# Fitting a minibinder to a helical face of trigger factor

This site poses a problem of mixed chemistry. Leucine, isoleucine and phenylalanine side chains lie among charged residues and amides on a largely helical surface. A binder has to cover the greasy parts while offering partners to any polar groups it takes away from water.

The target is trigger factor from an unclassified Marinobacter, possibly a single domain of it: MKVKLKDELTITERVAEAKAKAAEQAREIDHIELTQAEILKLAGELNFEPFLQGVSTNIIRKVFNNQKVEMNLLDLRVVYNPEE

The starting design is a minibinder of 70 residues: SLEERRRFFSNLMRVAHLFLDEKLSEVESEKKREEIRKVAEEYLEDIKNEKDDDKQIFLFLEFQKFLRSQ

Predicted starting complex, target first:
């Protein structure tokens, strides 16, 4: 039997894990910083779920233009800072 | 501006190719990878030829949805 671990967690799942870990410590997350690729992955995850708040095309345009964005997603302040 | 449009397009295509490469690296079957590549090329060509930024973003998101389903 060969086992190959296939999956990375989604950005949504990673945020949920971070929230749970903070709550175990009785702490609140101030914000999360995402890379360009990560915020675009999150946008896809949210925009394909009909009951979740999606990411507007204006925000996605700003990300592709290397502009800083701050927004509320998943009940958190999410920040993209250009130029890694 | 024209500079902004070039930057937008360059980043969008780069990220689209990055997501494709990541998906292909997850798939072990060469037959399945080739099937994904053929569909991906059609998406990428449609994205490349789209002139409207909003429609281009929509196509990018549809491409991402396709990759996630594979």
């Amino acid at each position: 039997m060969k086992v190959k671990l296939k999956d990375e967690l989604t950005i949504t799942e990673r945020v949920a894990e971070a929230k749970a870990k903070a709550a175990e410590q009785a702490r609140e997350i101030d914000h999360i910083e995402l890379t360009q690729a990560e915020i675009l992955k999150l946008a896809g995850e949210l925009n394909f779920e009909p009951f979740l708040q999606g990411v507007s095309t204006n925000i996605i345009r700003k990300v592709f233009n290397n502009q800083k964005v701050e927004m509320n997603l998943l009940d958190l302040r999410v920040v993209y800072n250009p130029e890694e | 501006s024209l500079e902004e449009r070039r930057r937008f397009f360059s980043n969008l295509m780069r990220v689209a190719h990055l997501f494709l490469d990541e998906k292909l690296s997850e798939v072990e079957s060469e037959k399945k990878r080739e099937e994904i590549r053929k569909v991906a090329e059609e998406y990428l060509e449609d994205i490349k030829n789209e002139k409207d930024d909003d429609k281009q973003i929509f196509l990018f998101l549809e491409f991402q949805k396709f990759l996630r389903s594979q």

All structures and outcomes here are computed rather than measured, with each effect judged by comparing predicted interfaces. Every mutant is made from the template, meaning the best design so far. Target residues are always marked as such, and all others belong to the binder.

## 1. Q64M

Is Q64M likely to harm binding? Yes, it is predicted to be very harmful. Q64, on helix 3, hydrogen bonds to the backbone of target L40. Methionine has a similar reach but cannot donate a hydrogen bond, which may be why the mutant has no reliable placement on the target. The starting design remains the template.

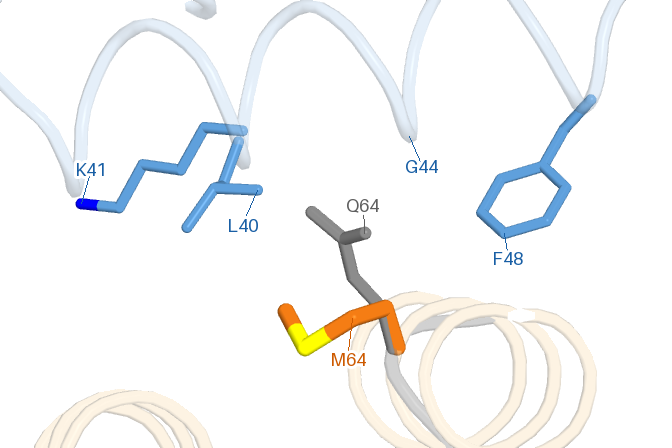
Q64M overlaid on the template's pose, with the old side chain gray, the new one orange, and target L40, K41, G44 and F48 blue. Only one of the repeated predictions is pictured each time, with dashes for its possible hydrogen bonds; only those that persist from model to model count as bonds in the text.

## 2. F19I

Is the design expected to be a worse binder after F19I than the template is? Yes, it is predicted to bind far worse. The ring of F19, on helix 1, rests against target L40 and K41, whereas the isoleucine version finds no convincing fit. Both side chains are hydrophobic, but the shorter, branched one probably cannot span both the leucine and the lysine's hydrocarbon stem.

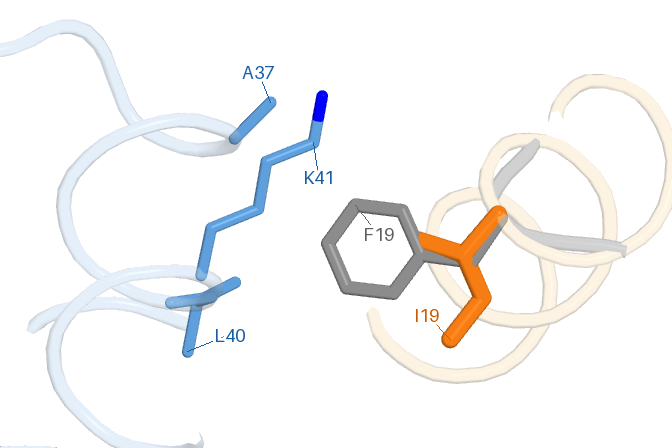
F19I superimposed on the template's pose, beside target A37, L40 and K41.

## 3. D54L

Does D54L help, hurt or make no difference? It hurts badly in the prediction. D54, on helix 3, forms a salt bridge with target R61. Leucine branches much as aspartate does but carries no charge, and with it the binder's position becomes uncertain. Losing a partner for the arginine is the likely cost.

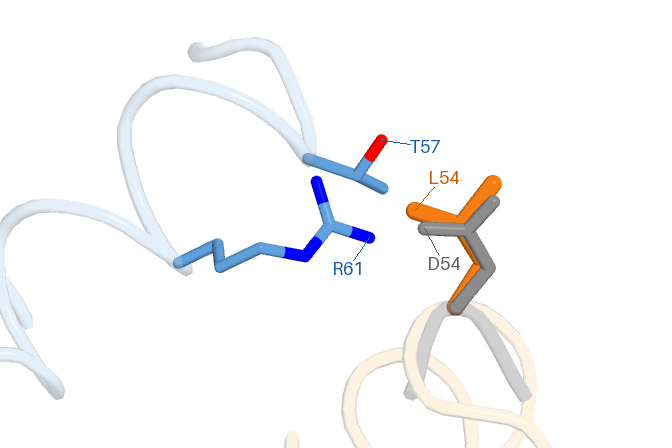
D54L laid onto the template's pose, with target T57 and R61.

## 4. E4A

Would the E4A mutant be expected to bind the target better or worse than the template? Much worse, according to the prediction. E4, on helix 1, only grazes target N65, and alanine makes no lasting contact. Nearby, R7 loses its packing against target N66, and N11 its hydrogen bond to the same residue. An unfavorable approach between E26 and target D7, both negative, also disappears. The contact made by E4 hardly explains so large a drop, so the effect may be indirect, through the seating of helix 1.

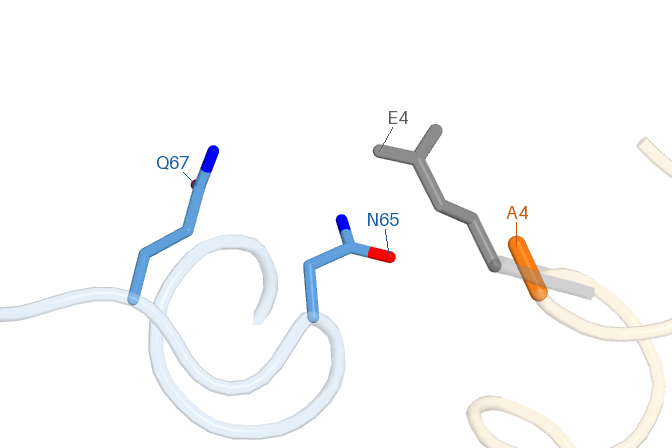
E4A with target N65 and Q67.

## 5. K65R

Is the K65R mutant predicted to bind the target less well than the template? No, better binding is predicted. On helix 3, lysine and arginine both lie against target F48. Arginine's flat, charged end can stack on an aromatic ring, which might help in this setting, though the unchanged partner leaves the cause open. The K65R mutant becomes the template.

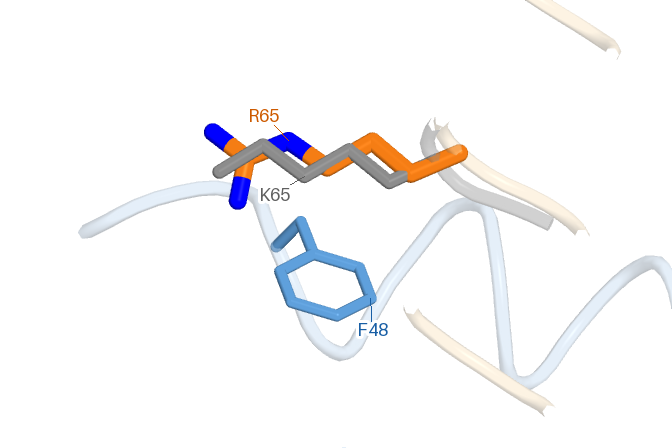
K65R beside target F48.

## 6. Q64H

Is Q64H likely to be harmful to binding? Yes, a large loss is predicted. Histidine settles against target G44 and F48 but lacks glutamine's hydrogen bond to the backbone of target L40. Elsewhere, F8 gains contact with target N65, while E62 parts from target F48. Although histidine can donate a hydrogen bond, its rigid ring apparently cannot reproduce this one, and the new packing does not compensate.

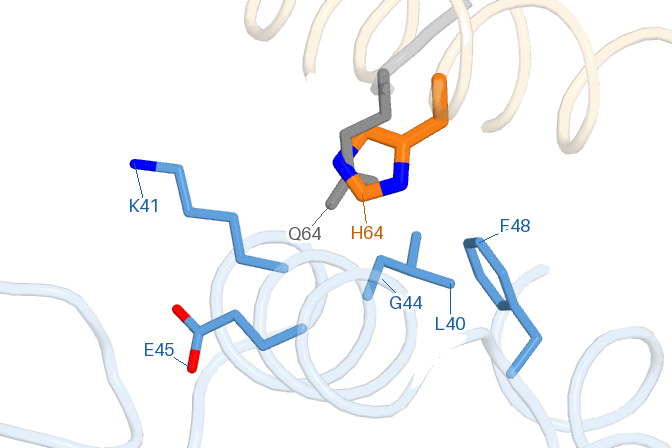
Q64H among target L40, K41, G44, E45 and F48.

## 7. L12I+D54A

Is L12I+D54A expected to leave a worse binder than the template? Yes, predicted binding is far weaker. In the template, L12 on helix 1 touches target F64, and the binder's D54 pairs with target R61, while the mutant has no dependable bound arrangement. Alanine removes the charge, and isoleucine moves a branch closer to the helix backbone. The D54L result makes the lost salt bridge a suspect, but the two effects cannot be separated here.

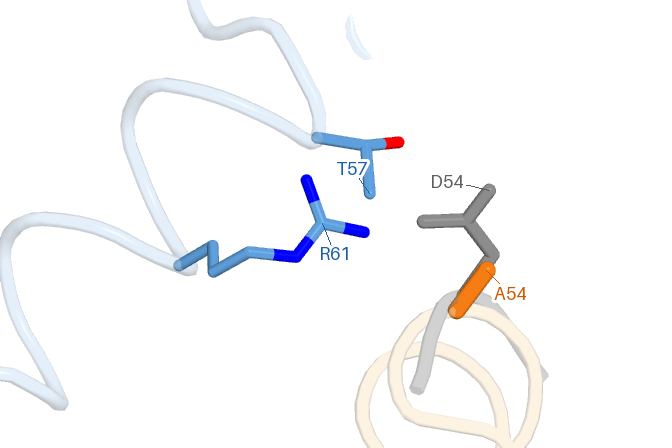
The D54A change with target T57 and R61.

## 8. Q64M

How does Q64M rate with R65 in the template: helpful, harmful or neutral? It is again predicted to hurt severely. Methionine removes the amide that bonds to the backbone of target L40, and the complex is once more poorly defined. Arginine next door evidently does not rescue this change.

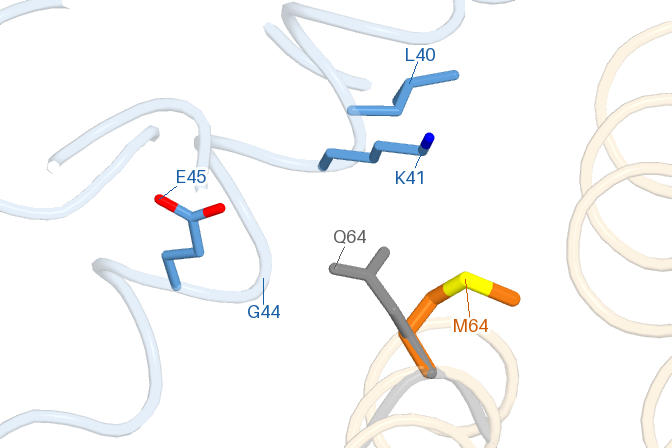
Q64M overlaid on the template's pose, near target L40, K41, G44 and E45.

## 9. Q64T

Would the Q64T mutant be predicted to bind better or worse than the template? It is expected to bind far worse. Threonine offers a hydroxyl in place of the amide that reaches the backbone of target L40, yet no trustworthy fit emerges. It is probably too short, and it is also less suited to a helix. Together, methionine, histidine and threonine suggest that this position needs a hydrogen bond donor with glutamine's reach and geometry.

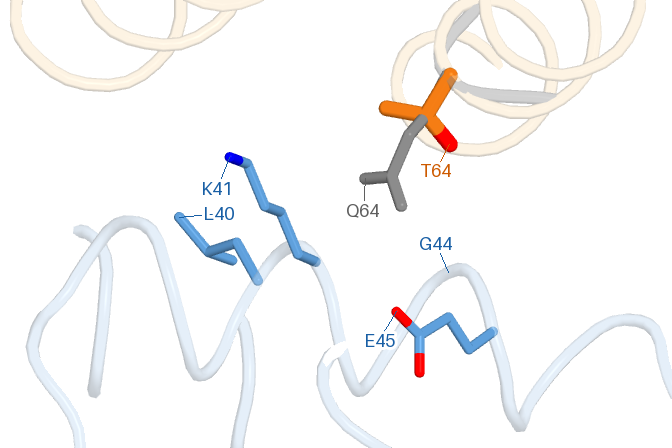
Q64T superimposed on the template's pose, near target L40, K41, G44 and E45.

## 10. L61K+E62Q

Should one expect weaker binding from L61K+E62Q than from the template? Yes, much weaker binding is expected. On helix 3 of the template, L61 nestles among target A43, N47, F48 and I60, while E62 leans on target F48. The mutant cannot be placed with any certainty. Pushing lysine's charge into a mostly nonpolar patch is a plausible cause, although the loss of charge at position 62 may contribute.

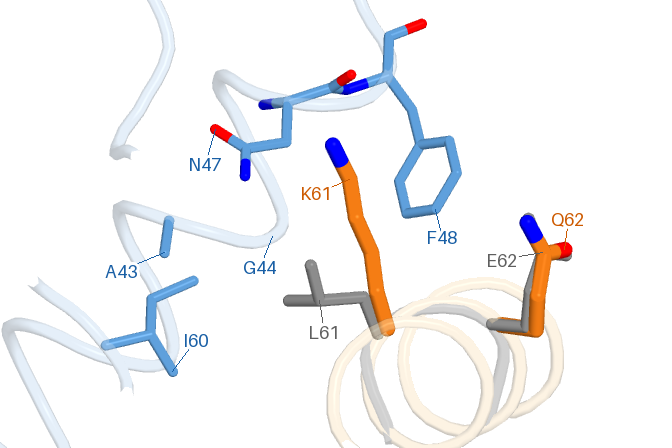
L61K+E62Q laid onto the template's pose, with target A43, G44, N47, F48 and I60.

## 11. D54Y

Is D54Y likely to damage binding? Yes, the predicted damage is severe. Tyrosine puts a bulky, neutral ring where aspartate pairs with target R61, and the binding mode becomes unclear. Every mutant that removes this aspartate has fared badly, whatever the size of the replacement, which points to the negative charge as the useful feature.

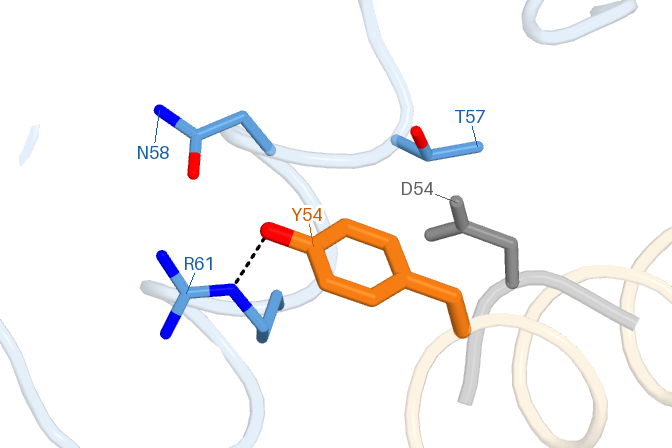
D54Y with target T57, N58 and R61.

## 12. N11I

Is the binder predicted to be worse than the template after N11I? Yes, its modelled binding is far worse. N11, on helix 1, lies against target F64 and hydrogen bonds to both that residue's backbone and target N66. Isoleucine could supply packing but neither bond, which may explain why the mutant finds no settled position.

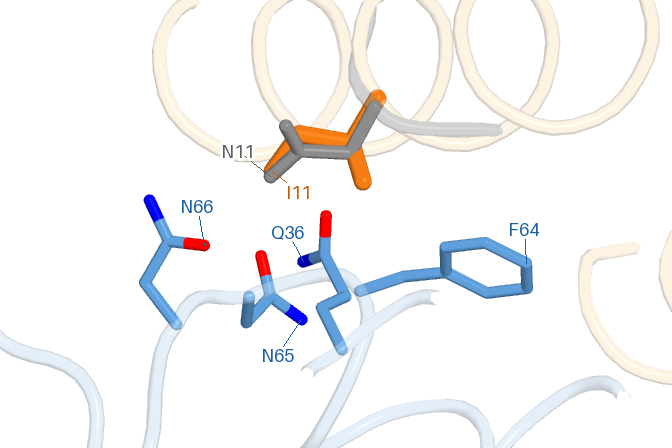
N11I overlaid on the template's pose, with target Q36, F64, N65 and N66.

## 13. F8M

Does F8M help, hurt or leave binding as it is? It is predicted to hurt a great deal. F8, on helix 1, contacts target R61 and F64, and methionine keeps only the latter. Also lost are the D53 salt bridge to target R61, the N11 hydrogen bond to target N66, and the R68 hydrogen bond to the backbone of target G44. The broad ring may steady the target's arginine and the wider interface in a way that a flexible chain cannot.

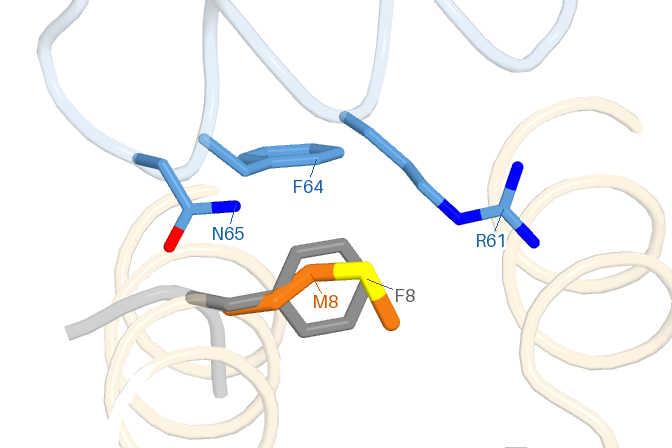
F8M beside target R61, F64 and N65.

## 14. L61S

Would the L61S mutant be expected to bind the target better or worse than the template? Far worse, by the computed comparison. Where leucine meets target A43, N47, F48 and I60, serine reaches only target F48. F19 also slips from target A37, as does E62 from target F48, although F8 picks up target N65. A small polar side chain seems to leave this hydrophobic patch underfilled.

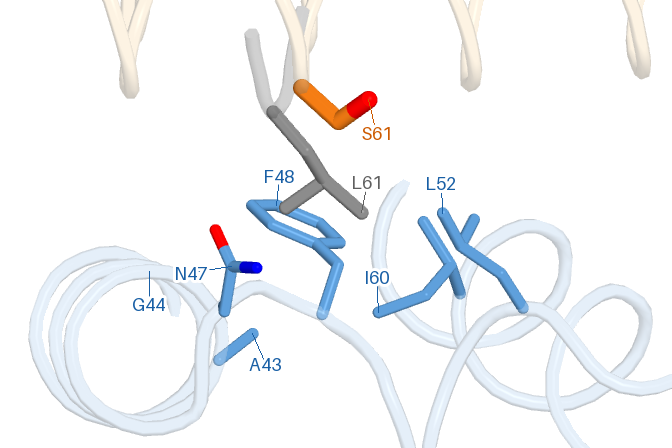
L61S among target A43, G44, N47, F48, L52 and I60.

## 15. R65I

Would one expect poorer binding from R65I than from the template? Yes, a steep decline is predicted. Arginine rests on target F48, while the isoleucine mutant has no well-defined docking. A greasy residue might seem a natural partner for phenylalanine, but this position appears to prefer the length, flexibility or positive charge that arginine and lysine share.

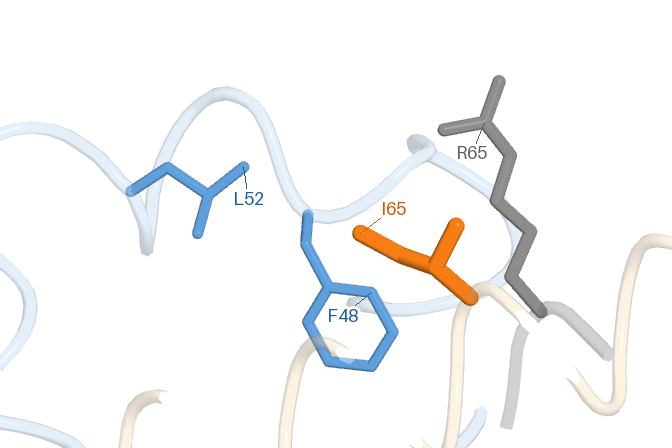
R65I with target F48 and L52.

## 16. N11Y

Is N11Y likely to impair binding? Yes, it is predicted to do so heavily. Asparagine bonds to target N66 and the backbone of target F64, and with tyrosine the complex is no longer predicted reliably. Tyrosine can hydrogen bond, but its hydroxyl sits at the far end of a large ring. Taken with N11I, this suggests that the position needs a side chain both compact and polar.

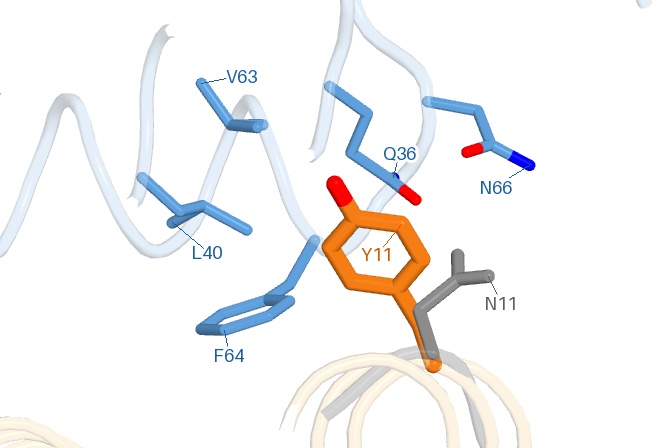
N11Y superimposed on the template's pose, with target Q36, L40, V63, F64 and N66.

## 17. E62A

Is the design expected to be a worse binder after E62A than the template is? No, it is predicted to bind about the same. Glutamate's contact with target F48 dwindles to a faint touch, and Q64 gains a hydrogen bond to the backbone of target G44. Either the glutamate contributes little or the new bond offsets its loss. This tolerance also casts more suspicion on the lysine in L61K+E62Q. The template keeps E62.

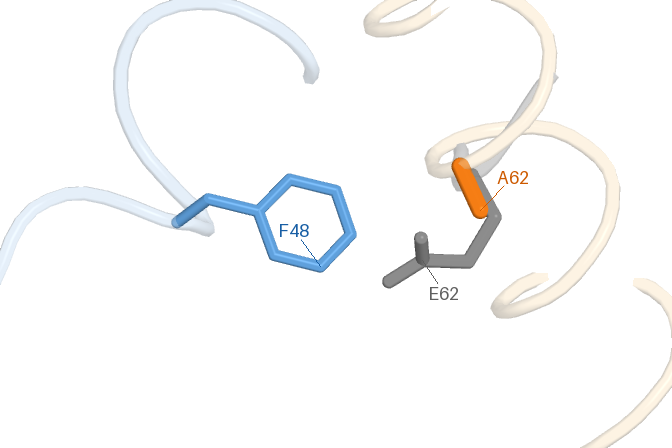
E62A beside target F48.

## 18. F9I+L12A

How does F9I+L12A rate: does it help, hurt or do neither? It helps predicted binding. Position 9, on helix 1, has no persistent target contact with either side chain, and A12 still touches target F64 as leucine does. R68 gains packing on target F48, while R7 loses contact with target N65, V15 with target F64, and L61 with target F48.

Smaller side chains may let the helices settle differently around target F64, but the contacts do not clearly account for the gain, and neither change is tested alone. Both pass into the new template, alongside R65.

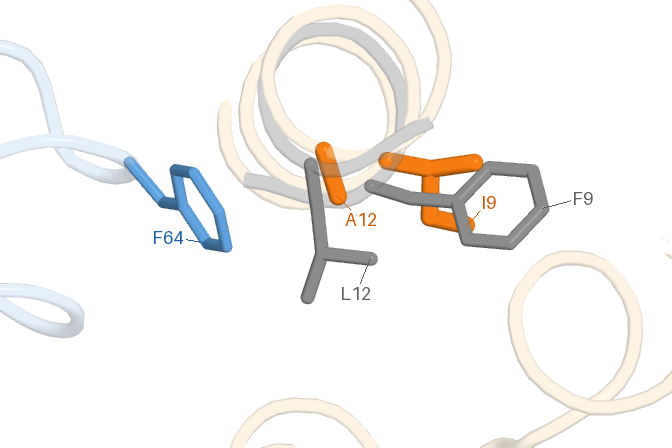
F9I+L12A with target F64.

## 19. R65K

Would the R65K mutant be expected to bind the target better or worse than the template? It is predicted to bind better. Arginine lies against target F48, whereas the restored lysine hydrogen bonds to target N47, a bond it does not make in the starting design. F9I+L12A may have shifted the interface enough to bring that amide within reach of lysine's amino group. This would explain why arginine is favored in one setting and lysine in the other. The change is kept.

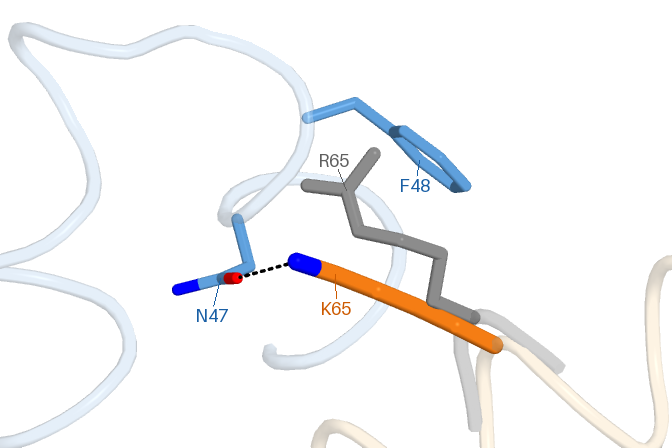
R65K with target N47 and F48.

## What this target asks of a binder

The best design overall is the last mutant: SLEERRRFISNAMRVAHLFLDEKLSEVESEKKREEIRKVAEEYLEDIKNEKDDDKQIFLFLEFQKFLRSQ

Because position 65 has returned to lysine, it differs from the start only by F9I+L12A. It is predicted to bind far better than the starting design, and its interface is modelled with confidence.

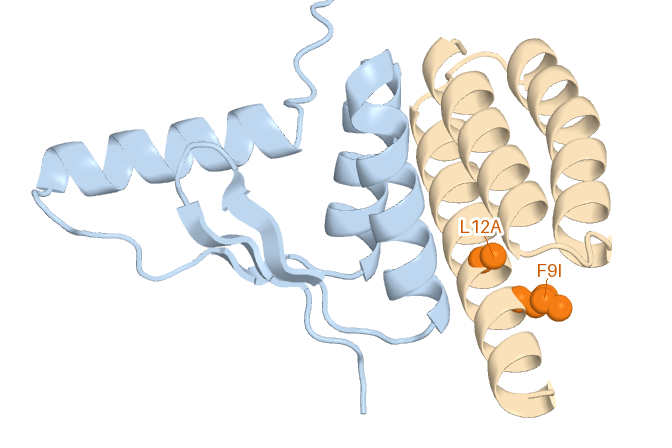
The final complex, with the target pale blue, the binder pale orange, and the side chains that differ from the start as orange spheres.

The predictions favor a hydrophobic center shaped to target L40, I60 and F64. Aromatic rings suit positions 8 and 19, and leucine suits position 61. V15, I57 and F60 complete this surface, though no mutant tests them. Alanine is favored at position 12, at least when paired with isoleucine at 9, so more bulk against target F64 is not automatically better.

Around that center, the predictions favor closely matched polar groups: asparagine at 11 for target Q36, N66 and the backbone of target F64, glutamine at 64 for the backbone of target L40, and aspartate at 54 for target R61. Position 65 does best with a long, positive side chain, which in the final setting is lysine reaching target N47. Position 62 tolerates alanine, but E4 is best retained despite its slight contact.

On this evidence, the changes to avoid are replacing the polar anchors with greasy or differently shaped side chains, trading the interface rings for aliphatic chains, shortening position 65 to a branched hydrophobe, and putting a small polar residue, or probably a charged one, at position 61.